# Nanobody mutations at the surface of a DUF86 protein

The target is a DUF86 domain-containing protein from Sphingomonadales.

Target sequence: MTAPETAILQALDSSAATIAVGVQETLDLLGPPPASPAAFDALDRVQRTAATALLKRIEQQQDILARMFRTALIADGVDIAPMTARDIANRMEKLGVIPDAAGWSALVRLRNRLAHEYPLNPHQQHQRLLDAIAAAPLLDAIHSSLADFLRRQALLPVKG

Starting nanobody, numbered sequentially along the chain: QVQLVESGGGLVQPGGSLRLSCAASGFTLSGSTTAWFRQAPGKEREGVSWLFASGSLTTYVDSVKDRFTISRHNANNTVYLQMNMLKPEDTAIYYCAARNPFGRLSKESGWDYWGQGTQVTVSS

This is the structural model for those sequences.
């Protein structure tokens, strides 16, 4: 039993849950996804603020889940130092935490675009928003699956 | 009625190429996340490639990277998988799948729509 990993996983799970509530709130404020760059440009102030918040929350949620993957493997005694992100994703698929590693890789690539790319025009901003909206249910499902897995491993407390 | 119909499978020699098509009806693929999966005999179904909602972001499983290309043609509501440099280990039934672009947040990680599958056989 490794007390530090258990405490870390509990904190990350709590943070993921908080971010998921925020994602749902921003989706509610945003409304239907804008169908075009022109529709994106026409968003009102509340919707534009929600879109910006959504992008950040998607980035944060992906980061948290990636940390939870690594921390779970460390708790199981796996040496993760030589493992690539793809190796970790393959392991999570084998454990049944994610349905497929390619889908997780898509979320990693999105996260990297959100963190590193500065959108230069409404077309790019619209593309980023569409992908963030589509990512939200995927991240929520993965978080739920991961939390269930961690409870079965006694790394998270059972739901009260 | 939503339908995904795969086509383009067949028998091909190692090193050959095939292009799989997945035609959607009953909903529009633009703005939808789509993927190709495959299932080899005696193996579990695995994800092969993803095309994210905007169409500008793609990923691939390591075993097909640089050999397979996923794409979407919105005008004909079809997703493609171009498969080059085929190997015997690529032999499988290939399925396309899509998520509902208007779906609400869910605790399930499943796909909303699946095709019937198309057989790809790579042998000499």
């Amino acid at each position: 039993m490794t007390a530090p990993e258990t405490a870390i996983l509990q904190a990350l799970d709590s943070s993921a849950a908080t971010i998921a509530v925020g994602v749902q709130e921003t989706l509610d404020l945003l409304g239907p996804p804008p169908a075009s760059p022109a529709a994106f440009d026409a968003l009102d102030r509340v919707q534009r603020t929600a879109a910006t918040a959504l992008l950040k929350r998607i980035e944060q949620q992906q980061d948290i889940l990636a940390r939870m993957f690594r921390t779970a493997l460390i708790a199981d005694g796996v040496d993760i130092a030589p493992m690539t992100a793809r190796d970790i994703a393959n392991r999570m698929e084998k454990l049944g935490v994610i349905p497929d590693a390619a889908g997780w890789s898509a979320l990693v690539r999105l996260r990297n675009r959100l963190a590193h790319e500065y959108p230069l025009n409404p077309h790019q901003q619209h593309q980023r928003l569409l992908d963030a909206i589509a990512a939200a249910p995927l991240l929520d499902a993965i978080h739920s699956s991961l939390a269930d897995f961690l409870r079965r491993q006694a790394l998270l407390p059972v739901k009260g | 009625q939503v339908q995904l119909v795969e086509s383009g499978g067949g028998l091909v020699q190692p090193g050959g190429s095939l292009r799989l098509s997945c035609a959607a009806s009953g909903f529009t693929l633009s703005g939808s996340t789509t993927a190709w999966f495959r299932q080899a005999p005696g193996k579990e179904r695995e994800g092969v490639s993803w095309l994210f909602a905007s169409g500008s972001l793609t990923t691939y499983v390591d075993s097909v990277k640089d050999r397979f290309t996923i794409s979407r043609h919105n005008a004909n509501n079809t997703v493609y998988l171009q498969m080059n440099m085929l190997k015997p280990e690529d032999t499988a039934i290939y399925y396309c799948a899509a998520r509902n672009p208007f779906g609400r947040l869910s605790k399930e990680s499943g796909w909303d729509y699946w095709g019937q599958g198309t057989q790809v056989t790579v042998s000499s």

All structures and effects described here are computational predictions of the binding interface, not measurements.

## CDR1 and CDR2 near target Leu130

The first design, Gly31Leu/Ala53Pro, is predicted to stabilize the complex. In the binder's CDR1, Gly31 has no steady contact, whereas leucine reaches target Ala35 and Leu130. In CDR2, proline gives up the alanine's backbone hydrogen bond to target Asp131 but lies against Leu130, Asp131 and Ala134. Better coverage of this largely nonpolar patch may explain the gain, although neither mutation is tested alone. This design becomes the parent sequence.

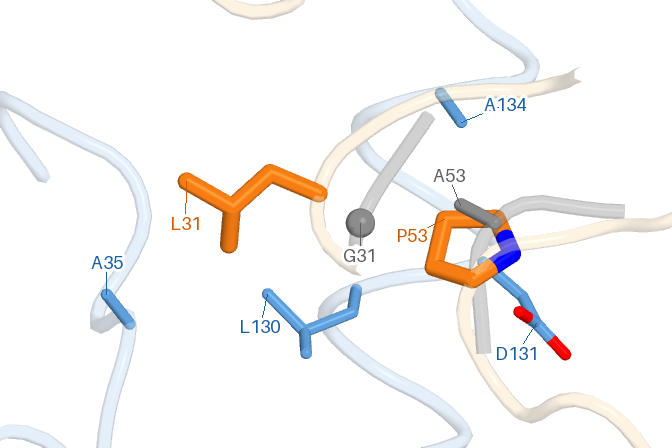
Gly31Leu and Ala53Pro with target Ala35, Leu130, Asp131 and Ala134, with old side chains in gray, new ones in orange and target residues in blue. Here and below, any dashes link polar atoms that lie close in one sampled model; only those that persist from model to model count as bonds in the text.

## The CDR3 loop

With Pro101Thr, the modelled interaction gets much weaker. The binder's proline only grazes target Pro33, and threonine finds no lasting partner. Elsewhere, binder Trp50 loses its hydrogen bond to target Asp100, while binder Phe52 and Leu105 separate from target Ala135 and Ala136, respectively. Since proline restricts the backbone, its role may be to hold CDR3 in shape.

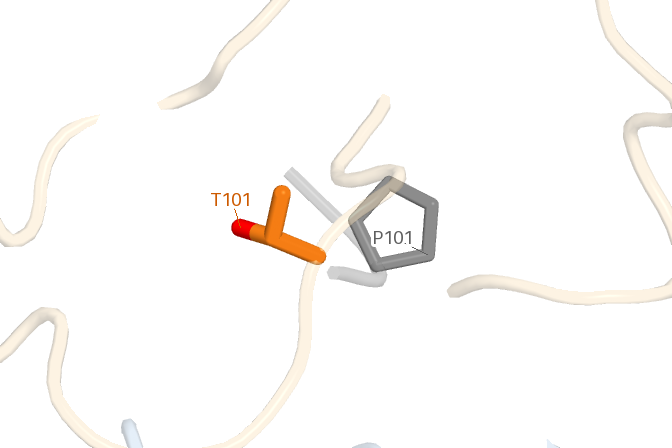
Pro101Thr, with no target residue near enough to be drawn.

Leu105Phe/Ser109Ala leaves predicted binding about the same. Binder Leu105 rests against target Val23, Gln24, Ala136, Pro137 and Asp140, and its backbone hydrogen-bonds to Gln24. The phenylalanine keeps none of these contacts steadily, and alanine loses the faint approach of binder Ser109 to target Pro99 and Ala141. The contacts do not explain why this costs so little, and the parent sequence is retained.

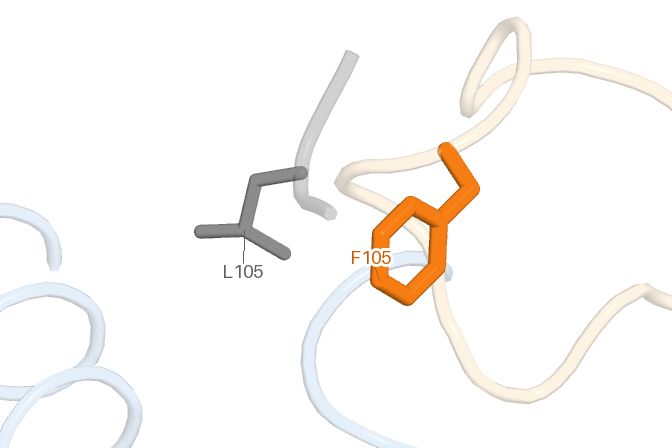
Leu105Phe, with the old binder laid onto the new pose and no target residue within drawing distance.

Ser54Asn/Leu105Phe is also computed to be roughly neutral, but the nanobody adopts a different pose. In the parent sequence, Ser54 of CDR2 touches target Gln127 and hydrogen-bonds to Asp131 through both backbone and side chain. Asparagine sits against target Pro137 instead, and binder Phe105 again lacks a steady contact. Because the pose changes, the result does not show that asparagine can do the serine's job. Neither mutation is kept.

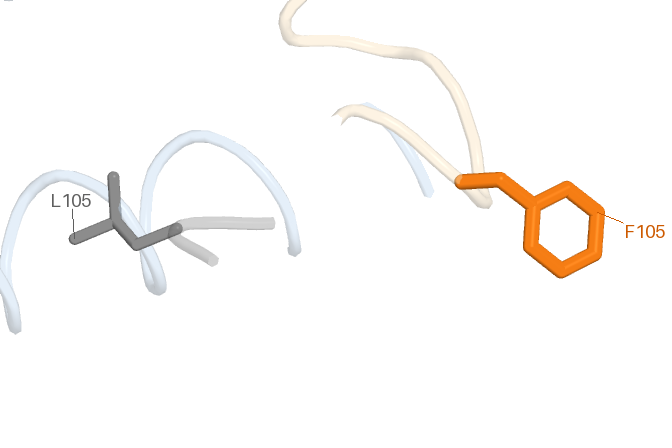
Leu105Phe, with the old binder superimposed on the new pose and no target residue close enough to appear.

Leu105Met on its own makes little difference to the modelled interaction. Methionine, flexible and similarly hydrophobic, stays against target Val23, Gln24, Ala136 and Asp140, although the Pro137 contact and the backbone hydrogen bond to Gln24 disappear. This site seems to accept either side chain, and the parent sequence keeps leucine.

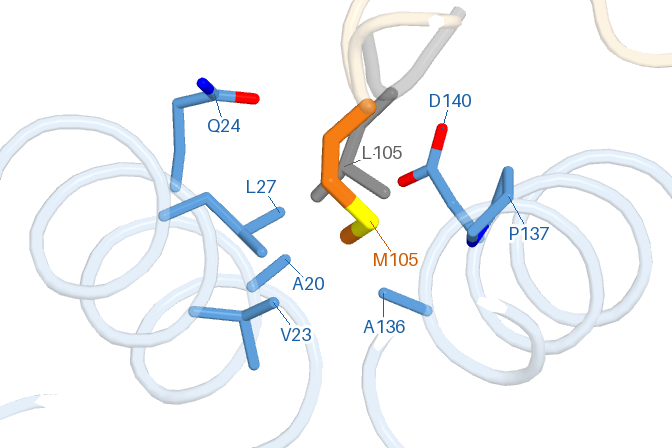
Leu105Met among target Ala20, Val23, Gln24, Leu27, Ala136, Pro137 and Asp140.

Gly103Lys is predicted to boost binding. Neither glycine nor lysine at this binder position touches the target consistently, and binder Trp50 even loses its hydrogen bond to target Asp100, so the contacts do not account for the gain. Replacing glycine may limit the loop's flexibility, or the positive charge may suit the target's acidic residues from a distance. Lys103 joins the parent sequence.

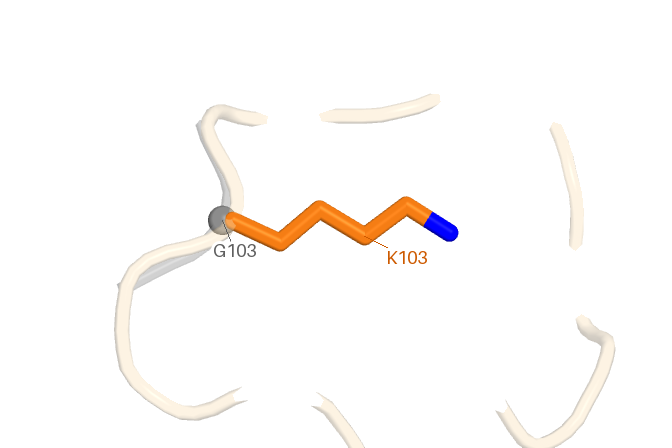
Gly103Lys, with no target residue close enough to be shown.

## The CDR2 face and its neighboring loops

Trp50Gln/Leu57Trp/Leu105Phe is computed to be unfavorable. Binder Trp50 covers target Asp100 and Ala102, contacts that glutamine does not maintain. Binder Leu57 lies along target Arg109, Leu110 and Arg113, whereas the bulkier tryptophan meets Gly103, Ala106 and Leu138 instead. The backbone hydrogen bonds from binder Ser56 to target Arg113 and from binder Thr58 to target Arg109 are lost, and binder Asp62 comes near the like charge of target Glu93.

Binder Phe105 this time occupies much the same site as leucine. The disruption of CDR2 therefore seems the likelier cause, though the mutations are not separated, and all are discarded.

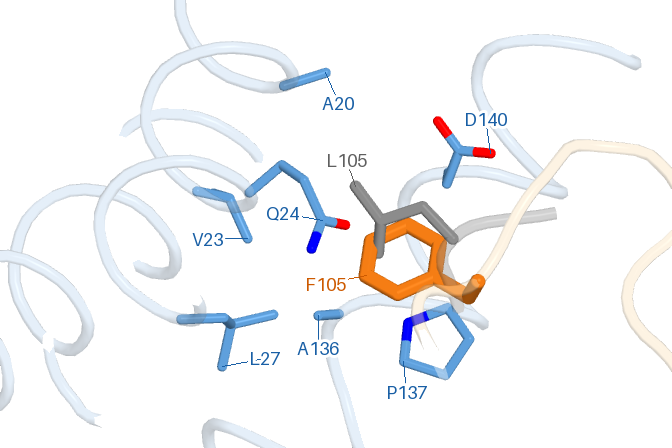
Leu105Phe beside target Val23, Gln24, Leu27, Ala136, Pro137 and Asp140.

Phe52Tyr/Arg99Gly/Lys107Arg is predicted to destabilize the complex severely, and the nanobody can no longer be placed with confidence. In the parent sequence, Phe52 sits among target Ala106, Leu107, Asp131, Ala135 and Leu138, while binder Arg99 touches Leu138 and binder Lys107 touches Ser144. A tyrosine hydroxyl could be costly in such a nonpolar site, and glycine could loosen CDR3, but without a reliable structure both ideas remain conjecture.

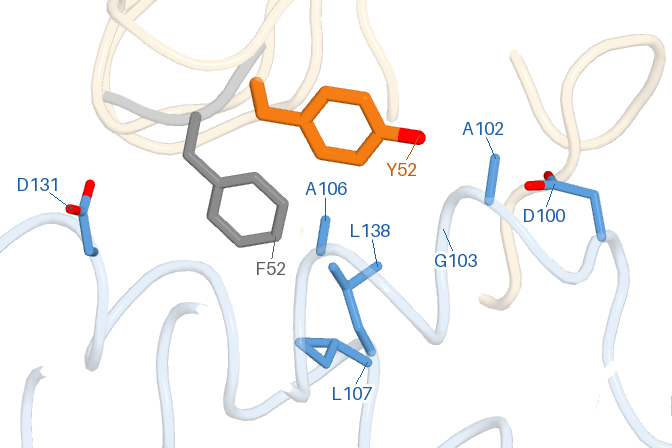
Phe52Tyr with target Ala106, Leu107, Asp131 and Leu138 among the residues drawn.

The CDR1 mutation Ser32Tyr greatly diminishes predicted binding. Neither residue makes a steady target contact. Binder Phe52 exchanges target Leu138 for Leu110, and binder Trp50 regains its hydrogen bond to target Asp100, but these shifts hardly explain so large a loss. The aromatic ring may disturb the arrangement of the binder's own loops, and serine stays.

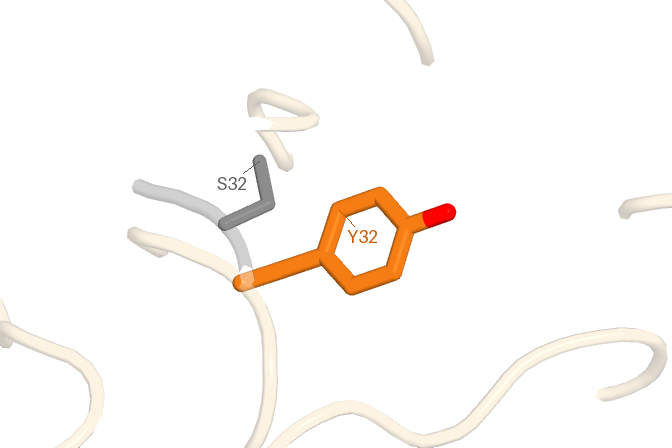
Ser32Tyr, with no target residue in drawing range.

For Pro53Ser/Ser56Thr/Glu108Asp, the modelled interaction is far weaker and no trustworthy pose emerges. The design replaces the binder proline that covers target Leu130, Asp131 and Ala134, the serine that hydrogen-bonds to target Arg113, and a CDR3 glutamate that just brushes target Ala141. A small polar residue at position 53 would plausibly suit the nonpolar patch less well, but no single mutation can be blamed. The parent sequence stands.

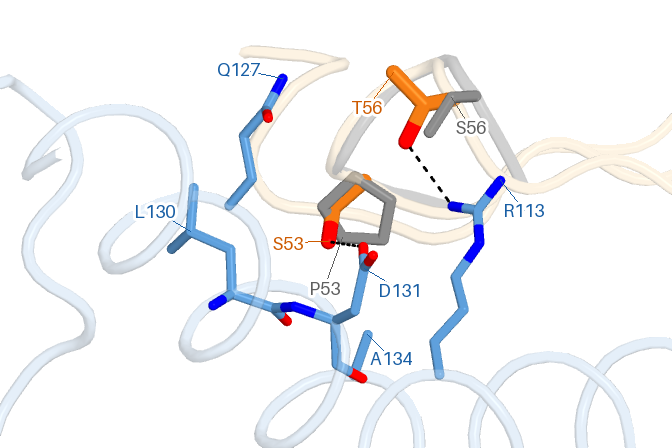
Pro53Ser and Ser56Thr with target Arg113, Gln127, Leu130, Asp131 and Ala134.

Phe52Ala/Ser106Thr is likewise computed to be highly unfavorable, again with an uncertain placement. Alanine is too small to fill the space of binder Phe52 between target Ala106, Leu107 and Leu138. Binder Ser106 uses its backbone to hydrogen-bond with target Asp140 and Ala141, an arrangement that a branched threonine might disturb. Losing the ring is a plausible cause, though it is not isolated, and neither mutation is adopted.

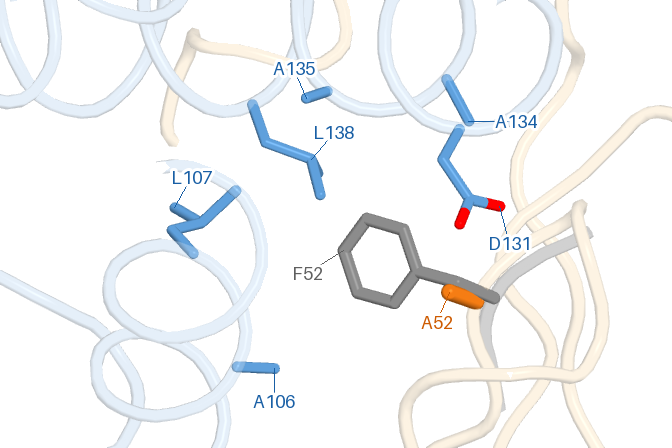
Phe52Ala, laid onto the earlier design's pose, with target Ala106, Leu107, Asp131, Ala134, Ala135 and Leu138.

With Leu29Ile/Thr33Ile/Ser56Thr, the modelled interaction gets stronger. Binder Thr33 only skims target Ala134 and Leu138, whereas isoleucine settles against Ala134, a good nonpolar match. Binder Thr56 preserves the serine's backbone and side-chain hydrogen bonds to target Arg113, and position 29 remains without a steady contact. The gain comes even though binder Phe52 loses touch with target Ala135 and Leu138. Ile33 offers the most visible explanation, but the credit belongs to the set, which passes into the parent sequence.

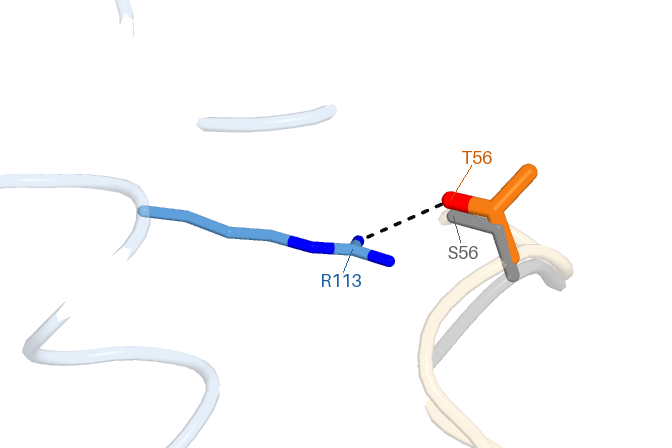
Ser56Thr next to target Arg113.

Ser54Asp alone is predicted to diminish binding sharply, leaving no dependable pose. Binder Ser54 touches target Gln127 and hydrogen-bonds to Asp131. In that arrangement, aspartate would replace a hydroxyl donor with a negative charge facing another carboxylate, so repulsion and lost hydrogen bonding are the likely causes. Serine is retained.

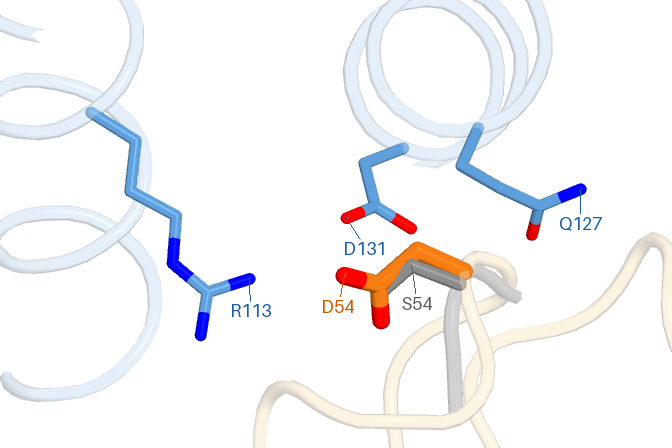
Ser54Asp, placed on the earlier design's pose, with target Arg113, Gln127 and Asp131.

## CDR3 around target Asp28 and Pro33

Pro101Thr/Arg104Ser is predicted to destabilize the complex. Binder Arg104 forms a salt bridge with target Asp28, which the short, neutral serine cannot reproduce; it touches target Pro99 instead. Thr101 loses the proline's light contact with target Pro33. Further along the loop, binder Leu105 leaves target Gln24, Ser106 loses its hydrogen bond to target Asp140, and Lys107 leaves target Ser144. Because Pro101Thr was already unfavorable alone, the salt bridge's share of the loss is unclear. Both mutations are dropped.

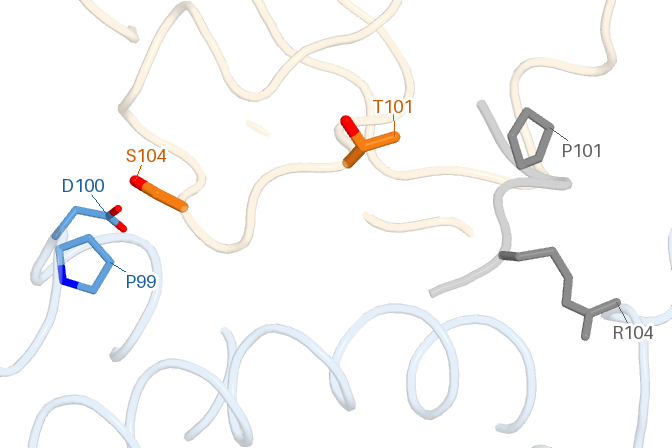
Arg104Ser and Pro101Thr, with the old binder laid onto the new pose, near target Pro99 and Asp100.

Ser32Tyr/Arg99Gln/Phe102Val makes the modelled interaction much weaker. Binder Gln99 still meets target Leu138 and binder Val102 still meets target Pro33, as their predecessors do, while Tyr32 has no steady partner. Binder Pro101 gains target Ile133 and Ala134, but binder Leu31 loses target Leu130, and binder Leu105 trades target Gln24 and Asp140 for Leu138. Ser32Tyr alone caused a large predicted loss earlier, so this rejected design says little about the other mutations.

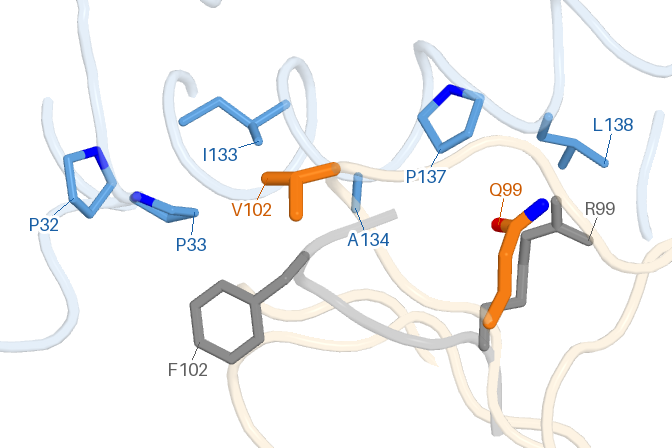
Arg99Gln and Phe102Val with target Pro32, Pro33, Ile133, Ala134, Pro137 and Leu138.

Pro101Thr, made alone in the current parent sequence, is again computed to be unfavorable, though less severely than in its first test. The slight contact with target Pro33 disappears, and a new one between binder framework residue Phe37 and target Asp100 does not compensate. Such small changes explain little, which fits a role for proline in shaping the loop. Pro101 stays.

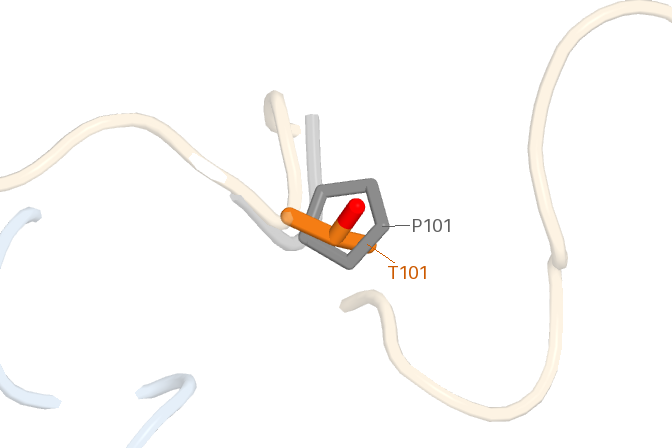
Pro101Thr, with no target residue lying close enough to be drawn.

## The assembled interface

The best design overall carries Leu29Ile/Gly31Leu/Thr33Ile/Ala53Pro/Ser56Thr/Gly103Lys. It is predicted to bind far better than the starting nanobody, and its interface is modelled with confidence.

Final sequence: QVQLVESGGGLVQPGGSLRLSCAASGFTISLSITAWFRQAPGKEREGVSWLFPSGTLTTYVDSVKDRFTISRHNANNTVYLQMNMLKPEDTAIYYCAARNPFKRLSKESGWDYWGQGTQVTVSS

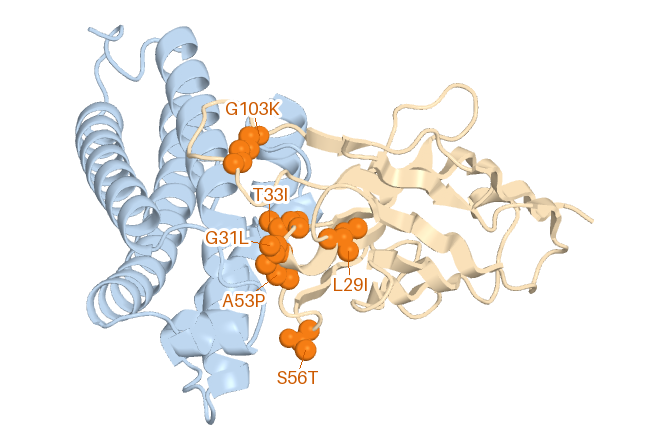
The whole final complex, with the target in pale blue, the binder in pale orange and the side chains that differ from the start as orange spheres.

## What the target wants from a binder

The predictions favor a CDR2 that combines nonpolar packing with small hydrogen-bonding residues. Binder Trp50 covers target Asp100, Ala102 and Gly103, Phe52 lies against target Ala106 and Leu107, and Leu57 runs along target Arg109, Leu110 and Arg113. The target patch formed by Ala35, Leu130 and Ala134 appears to suit nonpolar side chains, here binder Leu31, Ile33 and Pro53. Target Asp131 is well matched by a neutral donor, binder Ser54, and target Arg113 accepts serine or threonine at binder position 56. Binder Thr58 and Thr59 add hydrogen bonds to target Arg109 and Ala102, respectively, and framework Asp62 pairs with target Arg86.

In CDR3, the predictions favor proline at 101 and lysine at 103, apparently for indirect reasons. Binder Arg104 complements target Asp28, and the backbone of binder Ser106 bonds to target Asp140 and Ala141. Position 105 is more permissive, with leucine and methionine performing alike.

The clearest mutations to avoid, each computed to be unfavorable alone, are Ser54Asp, Ser32Tyr and Pro101Thr. Replacing binder Trp50, Phe52, Pro53, Leu57, Arg99 or Arg104 also accompanies weaker predicted binding, but only in combinations, so those warnings are less certain.